# Substitutions in a nanobody designed against a DUF3313 protein

The target was a DUF3313 domain-containing protein from Gammaproteobacteria.

Target sequence: MWKHRSIRRLFWRVCVLASLVLAGCSTTTSQSFNVVKDSAVEKSYIATDADFGKYRQLLSKDMGIHFPTNAPHSEEEILRIRQIFRTAFLAELDGYAIVTEPGPNTLAVEASLIDMRFGTSSDVPDLRGNLSQLAQPGQLLFLMELRDSETDRVLGRAADSSGDPPQFATPETNATDWEGVELAARRWAGLFRQFLDKNLNK

Starting nanobody, numbered sequentially along the chain: QVQLVESGGGLVQAGDSLRLSCAASGRTDSLFLMGWFRQAPGKERERVASILLFNGRTDYADSVKGRFTISRDNAKRTLYLQMNTLKPEDTAVYYCAAASWSFEAYWGQGTQVTVSS

Modelled complex:
Amino acid sequence: MWKHRSIRRLFWRVCVLASLVLAGCSTTTSQSFNVVKDSAVEKSYIATDADFGKYRQLLSKDMGIHFPTNAPHSEEEILRIRQIFRTAFLAELDGYAIVTEPGPNTLAVEASLIDMRFGTSSDVPDLRGNLSQLAQPGQLLFLMELRDSETDRVLGRAADSSGDPPQFATPETNATDWEGVELAARRWAGLFRQFLDKNLNK
Amino acid sequence: QVQLVESGGGLVQAGDSLRLSCAASGRTDSLFLMGWFRQAPGKERERVASILLFNGRTDYADSVKGRFTISRDNAKRTLYLQMNTLKPEDTAVYYCAAASWSFEAYWGQGTQVTVSS
């Protein structure tokens, strides 16, 4: 009986301390990054305190495809674009250990394709429609983040908008240049592999 | 989380200049895109200018091209809009906007610019 009372009192003290710690959590301030010199991508950044040496494996997240929500892309077209890019990226990860779950030695890799040109949307109210117009018309962006899979802390970023963008279907054309999409996917997958290798000393 | 606070709006005469500022705070390292929108009474909100933070590439609405300049001071985490040769049709509430690498949008509360003829 006295054991249960002692455990209850210890539990209350632990809860109070945990509550104070949680109440003391504040918003995260900006993190410092160094620009990577001689990067193959148009721009890349590494956190000033990044330590890539502990990572043994990659968690390859599903690729983000972010079209302007007002673009008239069919679900089939979006899936085909995603598959083309996914295939190109998985081919470039040959030689890396790929896992499906976060872990203490696991680096999360997330790439996104953003089409900042056209569209109307009911999927994401106002956000993507308004923000997609902030970019230069005809702009297509490829973004990558490397993060600790457990803490979600960003260790590296890469961005590229260079080269001729593939022509996706628009209201005017209603046709996608699938050869161009494949060429762009292979180009960016190759740039992504170079960024990974540089930071993981491969 | 990012917070955006605009300042520098006011009442001016046609032909005057005005500089808007947008102070960004919080996780501003997470931003890849910033810009200015405006909304006049009875009109839809329109893009004025934008800047890609990773390469500095800018874009302007045709109605302001050559008169307005967007710029950023990374050290101060501040976005600017220099508005020269102001016209009555530039009268609007001006909003600072930003997008993060995780595709979250952030908006300021807006600052009124009024240009009298």

All structures and outcomes here were predicted by computation, not measured.

Trial 1. The binder received two substitutions, Phe54 to Ile in CDR2 and Ala97 to Trp in CDR3. With both in place, it was predicted to bind far worse, and the starting design remained the parent. Phe54 had rested against target Glu42, Lys43, Tyr45, Leu141, Ala159 and Ser161, while Ala97 only grazed target Leu134. The variant had no reliable docking position. Losing a broad ring or crowding a small site could each explain that.

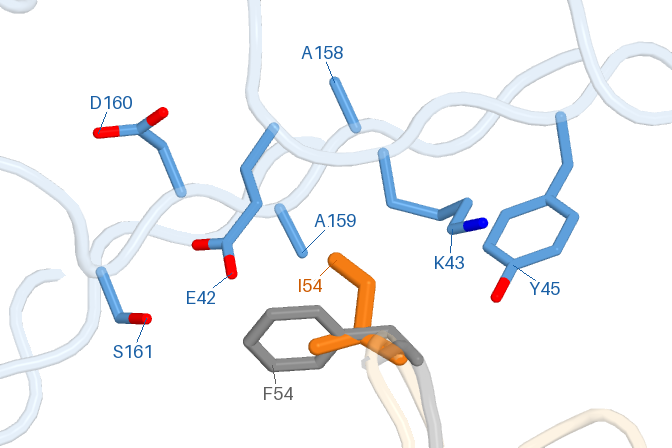
Phe54 to Ile overlaid on the parent's pose near target Glu42, Lys43 and Tyr45, with the old side chain gray, the new one orange and target residues blue. These views use one predicted model apiece and draw its polar contacts as dashes; the text follows the consensus of the predictions, so the two can differ.

Trial 2. With Arg57 to Leu in CDR2, the binder's predicted hold tightened, and this became the parent. Arginine had only brushed target Gln136, Gln139 and Ser161. Leucine packed against Gln139 and made a backbone hydrogen bond to Gln136, while binder Leu33 and Leu52 gained contact with target Met116 and a few other contacts lapsed. Shedding a long, charged side chain with little to do may have let the loop settle.

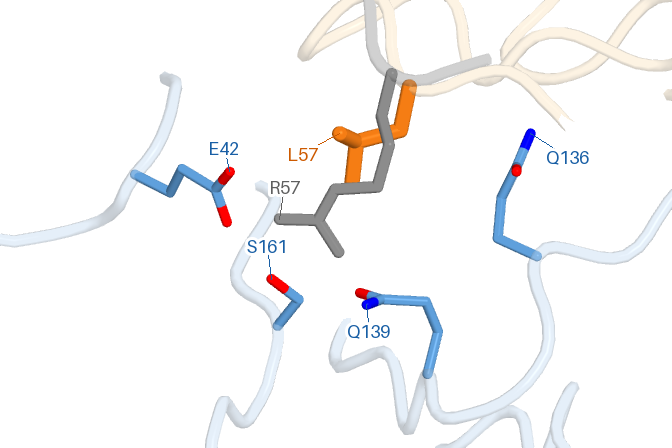
Arg57 to Leu beside target Gln136, Gln139 and Ser161.

Trial 3. The Leu52 to Trp form, altered in CDR2, performed far worse than the parent in the prediction. Leucine had fitted against target Met116, Gln136 and Leu141, whereas tryptophan left the binder without a dependable pose. Its rigid double ring was probably too large for the space.

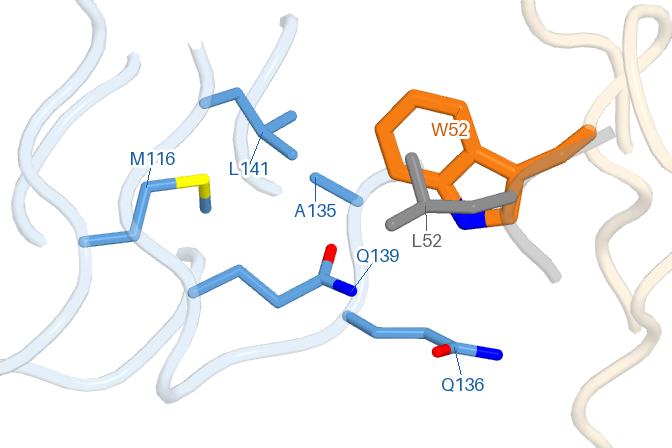
Leu52 to Trp near target Met116, Gln136 and Leu141.

Trial 4. With Leu52 to Thr in place, the binder was also expected to bind far worse. Again no convincing complex emerged. Threonine is shorter and more polar, and likely could not cover target Met116 and Leu141. Together, the two trials suggested a site suited to a medium-sized hydrophobic side chain.

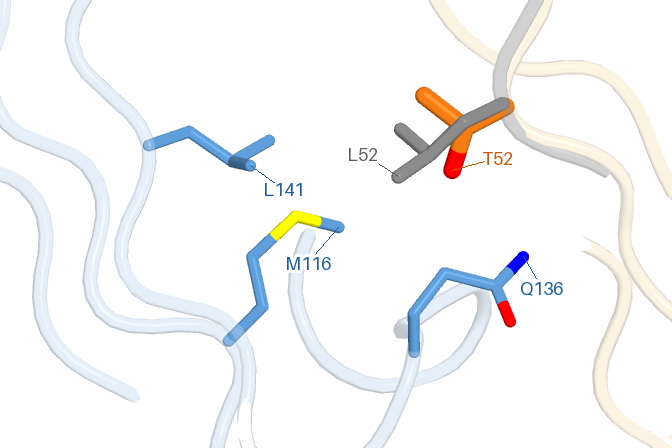
Leu52 to Thr overlaid on the parent's pose, with target Met116, Gln136 and Leu141.

Trial 5. With Ile51 to Leu in CDR2, the modelled hold was essentially unchanged, and the parent was kept. Isoleucine had scarcely reached target Gln136, and leucine made no lasting contact. Binder Ser50 and Leu52 also lost their contacts with Gln136, and Leu52 left target Met116, which suggested that these interactions mattered little.

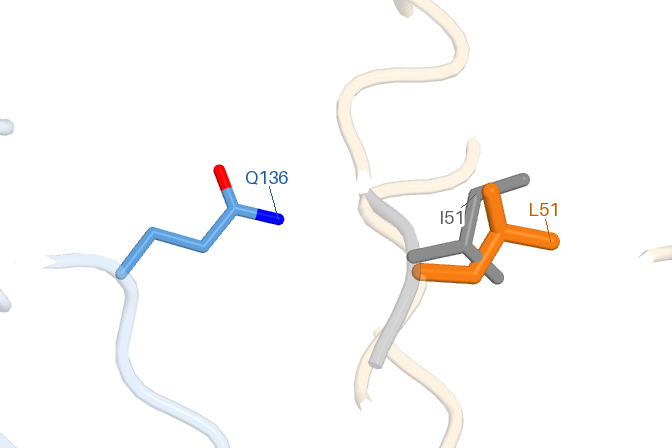
Ile51 to Leu near target Gln136.

Trial 6. The Phe32 to Thr form, altered in CDR1, fared far worse than the parent by computation. The ring had covered a hydrophobic patch made of target Ile114, Leu131, Leu141 and Leu143. With threonine, the binder could not be placed reliably, probably because a small polar side chain buried too little of that surface.

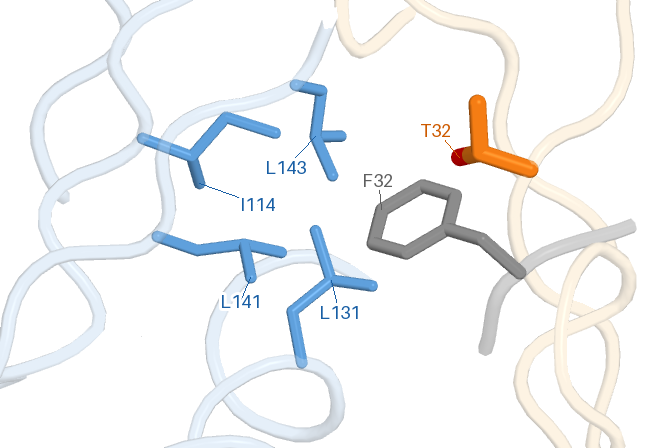
Phe32 to Thr at target Ile114, Leu131, Leu141 and Leu143.

Trial 7. With Ala99 to Arg in CDR3, predicted binding was far worse. Alanine had lain just within reach of target Leu131, and the arginine variant found no trustworthy pose. A long, charged side chain may have been hard to accommodate there, so a light contact did not necessarily mean spare room.

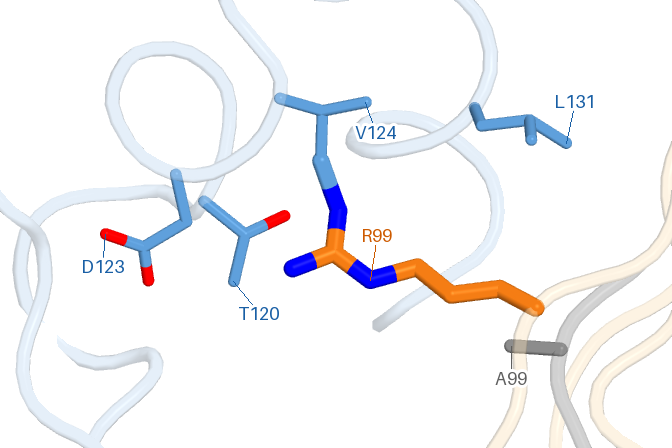
Ala99 to Arg near target Asp123, Val124 and Leu131.

Trial 8. With Trp101 to Val and Phe103 to Tyr, both in CDR3, the computed hold loosened sharply. Trp101 had spanned target Leu143, Glu145, Arg157, Ala158 and Ala159, and Phe103 had met target His66, Ser112, Ile114, Leu131 and Leu143. The variant did not dock convincingly. Valine offers much less surface than tryptophan, and tyrosine brings a hydroxyl that needs a partner, but their effects could not be separated.

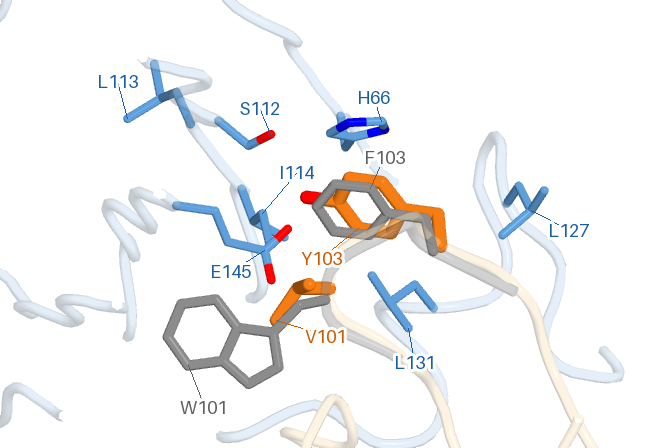
Trp101 to Val and Phe103 to Tyr overlaid on the parent's pose, with target His66, Ser112, Ile114 and Glu145.

Trial 9. The Ser102 to Arg form, altered in CDR3, outperformed the parent in the prediction and replaced it. Serine had made no consistent contact. Arginine formed salt bridges with target Glu110 and Asp152 and lay against target Arg147. Those bridges apparently outweighed both the nearby positive charges of target Lys61 and Arg147 and the loss of CDR2 contacts with target Met116 and Gln136.

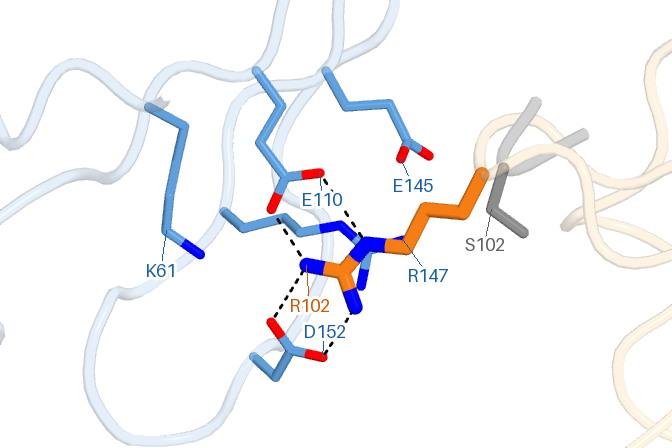
Ser102 to Arg among target Lys61, Glu110, Arg147 and Asp152.

Trial 10. With Asp59 to Ile in CDR2 and Arg102 to Glu in CDR3, the binder was expected to bind far worse. Ile59 reached target Gln136, where aspartate had made no stable contact. Glu102 paired with target Arg147 but gave up the bridges to Glu110 and Asp152. The pose shifted, and binder Asp29 lost its hydrogen bonds to target Ser30 and Gln31. Reversing the charge beside acidic residues was a plausible cause, though it was not tested alone.

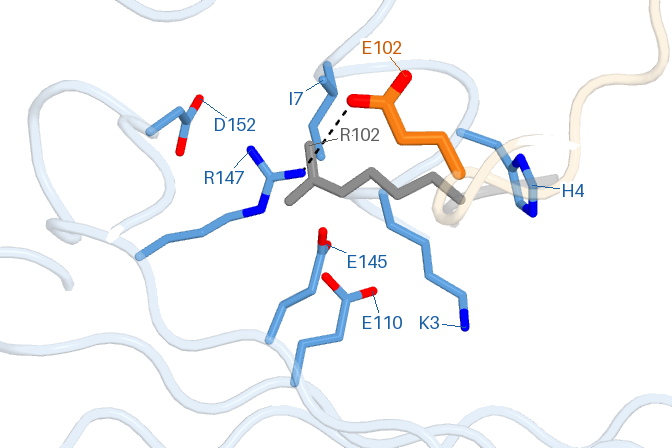
Arg102 to Glu near target Glu110, Arg147 and Asp152.

Trial 11. With Gly26 to His in CDR1 and Leu57 to Thr in CDR2, the predicted hold loosened. Histidine, like glycine, only skimmed target Ser30. Leu57 had no steady contact in this parent, whereas threonine touched target Gln136 and hydrogen-bonded to it through the backbone. Meanwhile, binder Asp29 lost its hydrogen bond to target Ser30, and binder Phe54 left target Tyr45. These losses may have outweighed the gain.

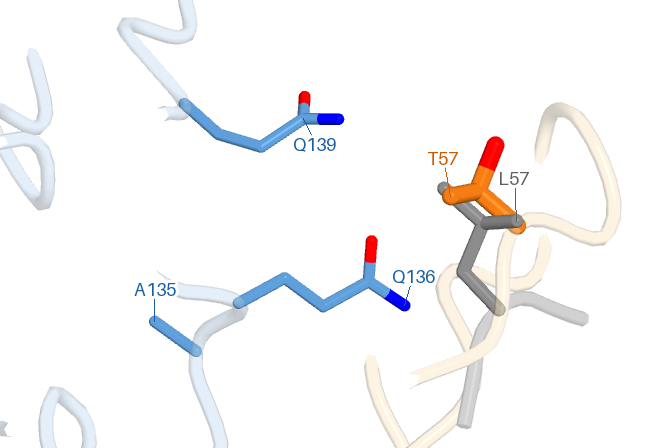
Leu57 to Thr beside target Ala135, Gln136 and Gln139.

Trial 12. The form carrying Phe32 to Trp in CDR1 and Ser50 to Asp in CDR2 performed far worse than the parent in the model. Phe32 had occupied the patch around target Ile114 and Leu143, and Ser50 had touched target Leu134. No credible pose remained. Either an oversized ring on the patch or a charge against leucine could have been responsible.

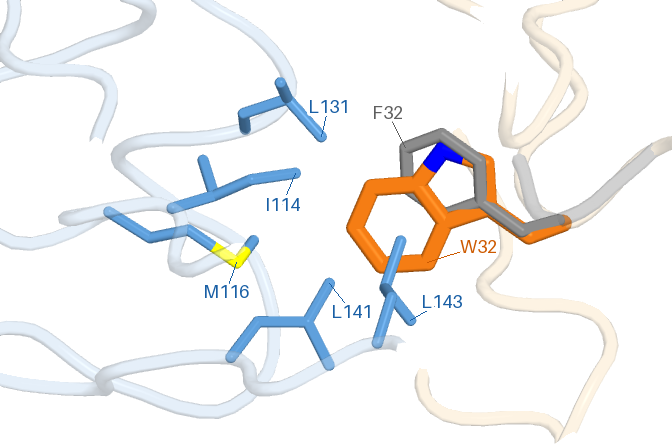
Phe32 to Trp overlaid on the parent's pose, with target Ile114, Leu131, Leu141 and Leu143.

Trial 13. With Asn55 to Asp in CDR2, the binder was predicted to bind far worse. Asparagine had hydrogen-bonded to target Glu42, while aspartate merely brushed target Gln139. The substitution replaced a hydrogen-bond donor with a negative charge, which Glu42 would likely repel. In CDR1, binder Asp29 also lost its hydrogen bonds to target Ser30 and Gln31.

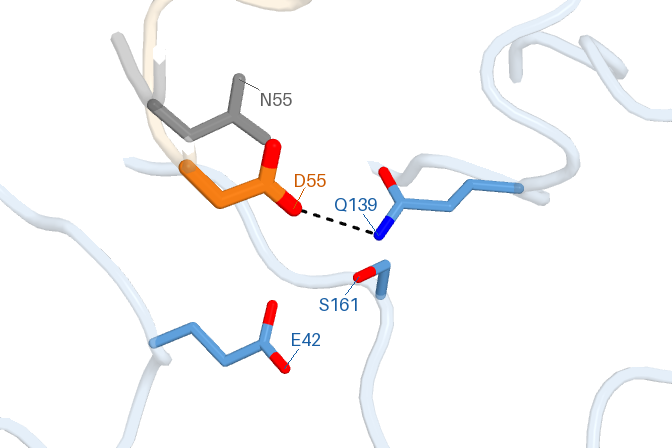
Asn55 to Asp near target Glu42, Gln139 and Ser161.

Trial 14. With Leu33 to Ile in CDR1, the computed hold stayed about the same, and the parent was retained. Leucine had touched target Leu131 and Leu134, and isoleucine kept only Leu134. Elsewhere, binder Leu52 regained target Gln136 and binder Arg47 lost target Gln133. Similar size and hydrophobicity presumably made the exchange tolerable.

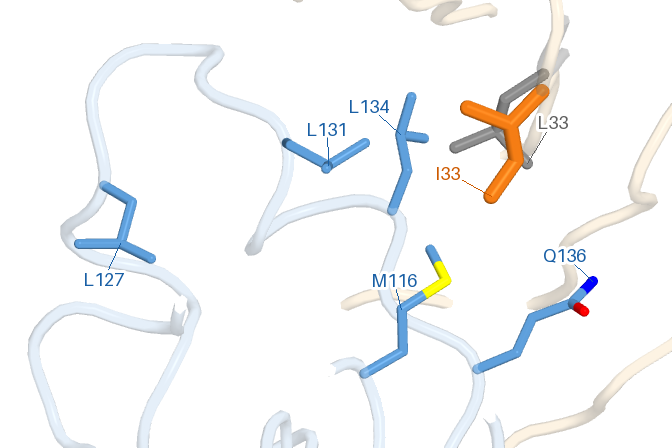
Leu33 to Ile near target Leu131 and Leu134.

Trial 15. The form with Leu33 to Val in CDR1 and Phe54 to Tyr in CDR2 did far worse than the parent in the prediction. It adopted a different pose. Val33 met target Leu127 and Asn130 instead of Leu131 and Leu134. Tyr54 kept target Tyr45 but left the rest of the phenylalanine's site for target Phe33, with which it formed a backbone hydrogen bond. The new contacts apparently did not make up for the old arrangement.

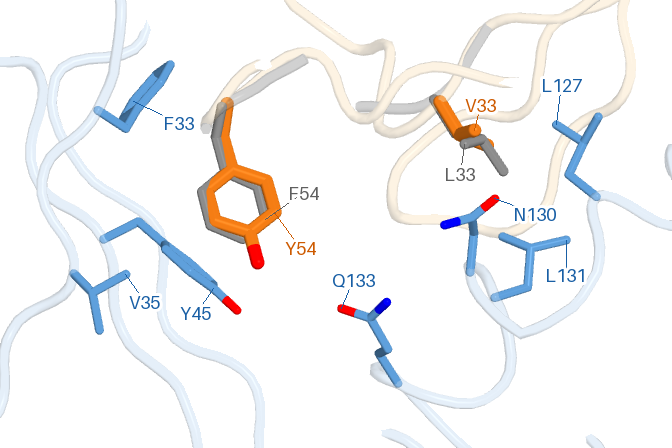
Leu33 to Val and Phe54 to Tyr, with the old binder overlaid on the new pose near target Phe33, Tyr45, Leu127 and Asn130.

Trial 16. With Leu52 to Tyr in CDR2 and Trp101 to Met in CDR3, expected binding was far worse. Leu52 had rested on target Leu141, and Trp101 had covered target residues 143 to 145 and 157 to 159. The variant could not be docked with confidence. Methionine lacks tryptophan's broad face, but position 52 had already proved sensitive, so the blame could not be assigned.

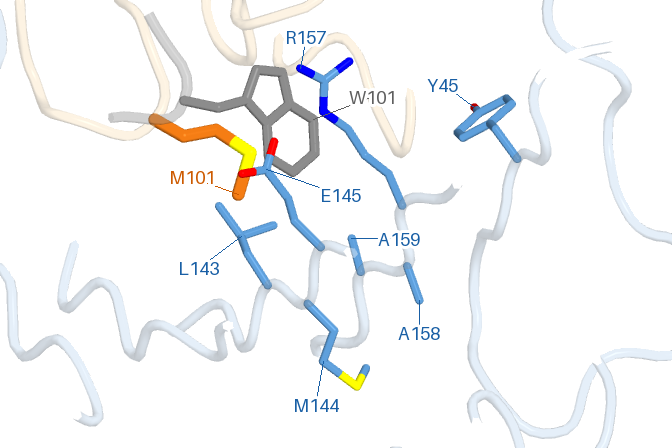
Trp101 to Met near target Leu143, Glu145 and Arg157.

Trial 17. With Thr28 to His in CDR1 and Phe103 to Met in CDR3, the modelled hold tightened, making this the parent. Threonine had hardly touched target Ser30, whereas histidine packed against it and formed a hydrogen bond, as binder Asp29 lost its own bond to that serine. Met103 kept target His66 and Ile114 but dropped Ser112, Val124 and Leu143. Histidine's closer contact or methionine's flexibility may have helped, but neither was tested alone.

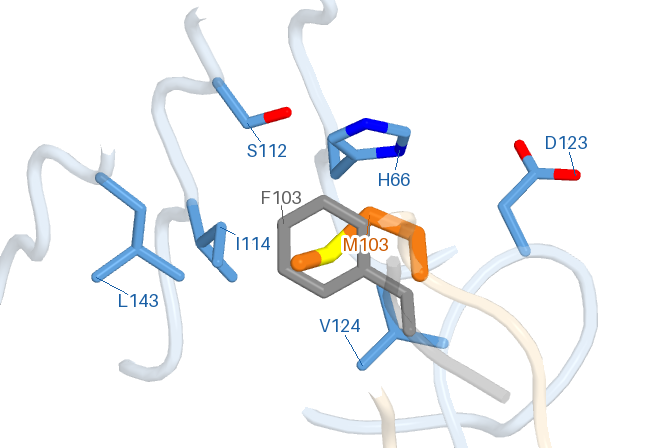
Phe103 to Met near target His66, Ser112 and Ile114.

Trial 18. The Phe54 to Tyr form performed far worse than the parent in the prediction. Phenylalanine had nestled against target Glu42, Lys43, Leu141 and Ala159, and adding just a hydroxyl left no reliable pose. This suggested a snug site, and that tyrosine alone could have accounted for trial 15.

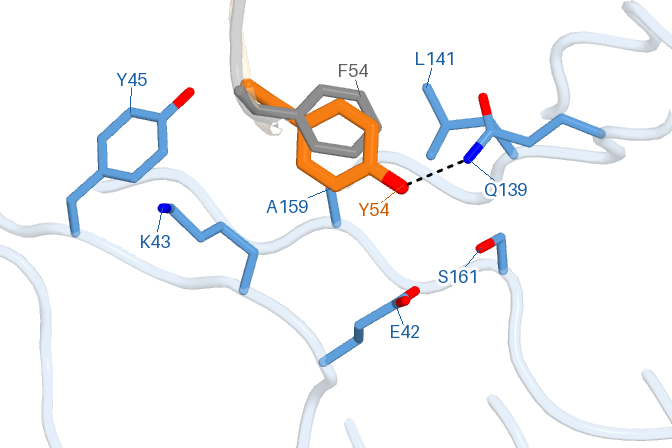
Phe54 to Tyr near target Glu42, Lys43, Leu141 and Ala159.

The best design came from trial 17 and carried Thr28 to His, Arg57 to Leu, Ser102 to Arg and Phe103 to Met. It was predicted to bind far better than the start, with a confidently modelled interface.

Final sequence: QVQLVESGGGLVQAGDSLRLSCAASGRHDSLFLMGWFRQAPGKERERVASILLFNGLTDYADSVKGRFTISRDNAKRTLYLQMNTLKPEDTAVYYCAAASWRMEAYWGQGTQVTVSS

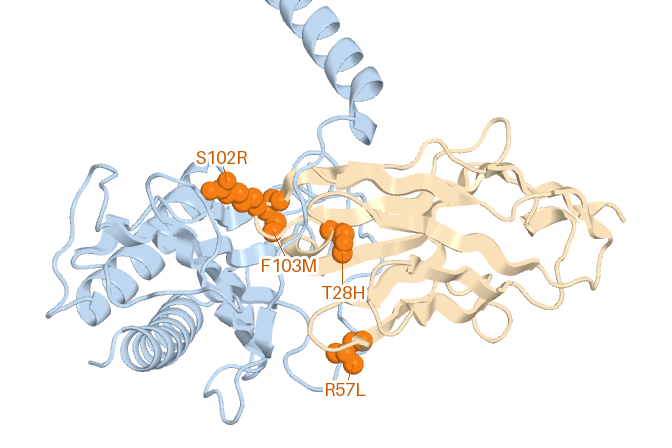
The final complex, with the target pale blue, the binder pale orange and side chains that differ from the start as orange spheres.

The predictions favored a hydrophobic core of closely fitted side chains on the target's strands: binder Phe32 on target Ile114 and Leu143, Leu52 on Leu141, and Phe54 between Lys43, Leu141 and Ala159. Binder Trp101 lay broadly across target Leu143 to Glu145 and Arg157 to Ala159, though it was only ever replaced alongside another residue. Methionine served at binder position 103 against target His66 and Ile114, leucine or isoleucine at 33, and leucine was preferred to arginine at 57.

Around that core, the predictions favored matched polar partners: arginine at binder position 102 for target Glu110 and Asp152, and a neutral hydrogen-bond donor at 55 for target Glu42. Binder His28 bonded to target Ser30, and binder Asp29, never substituted, bridged to target Arg157. The models argued against a bulky ring at 52, threonine at 32 or 52, a hydroxyl on the ring at 54, arginine at 99, and negative charge at 55 or, less certainly, 102.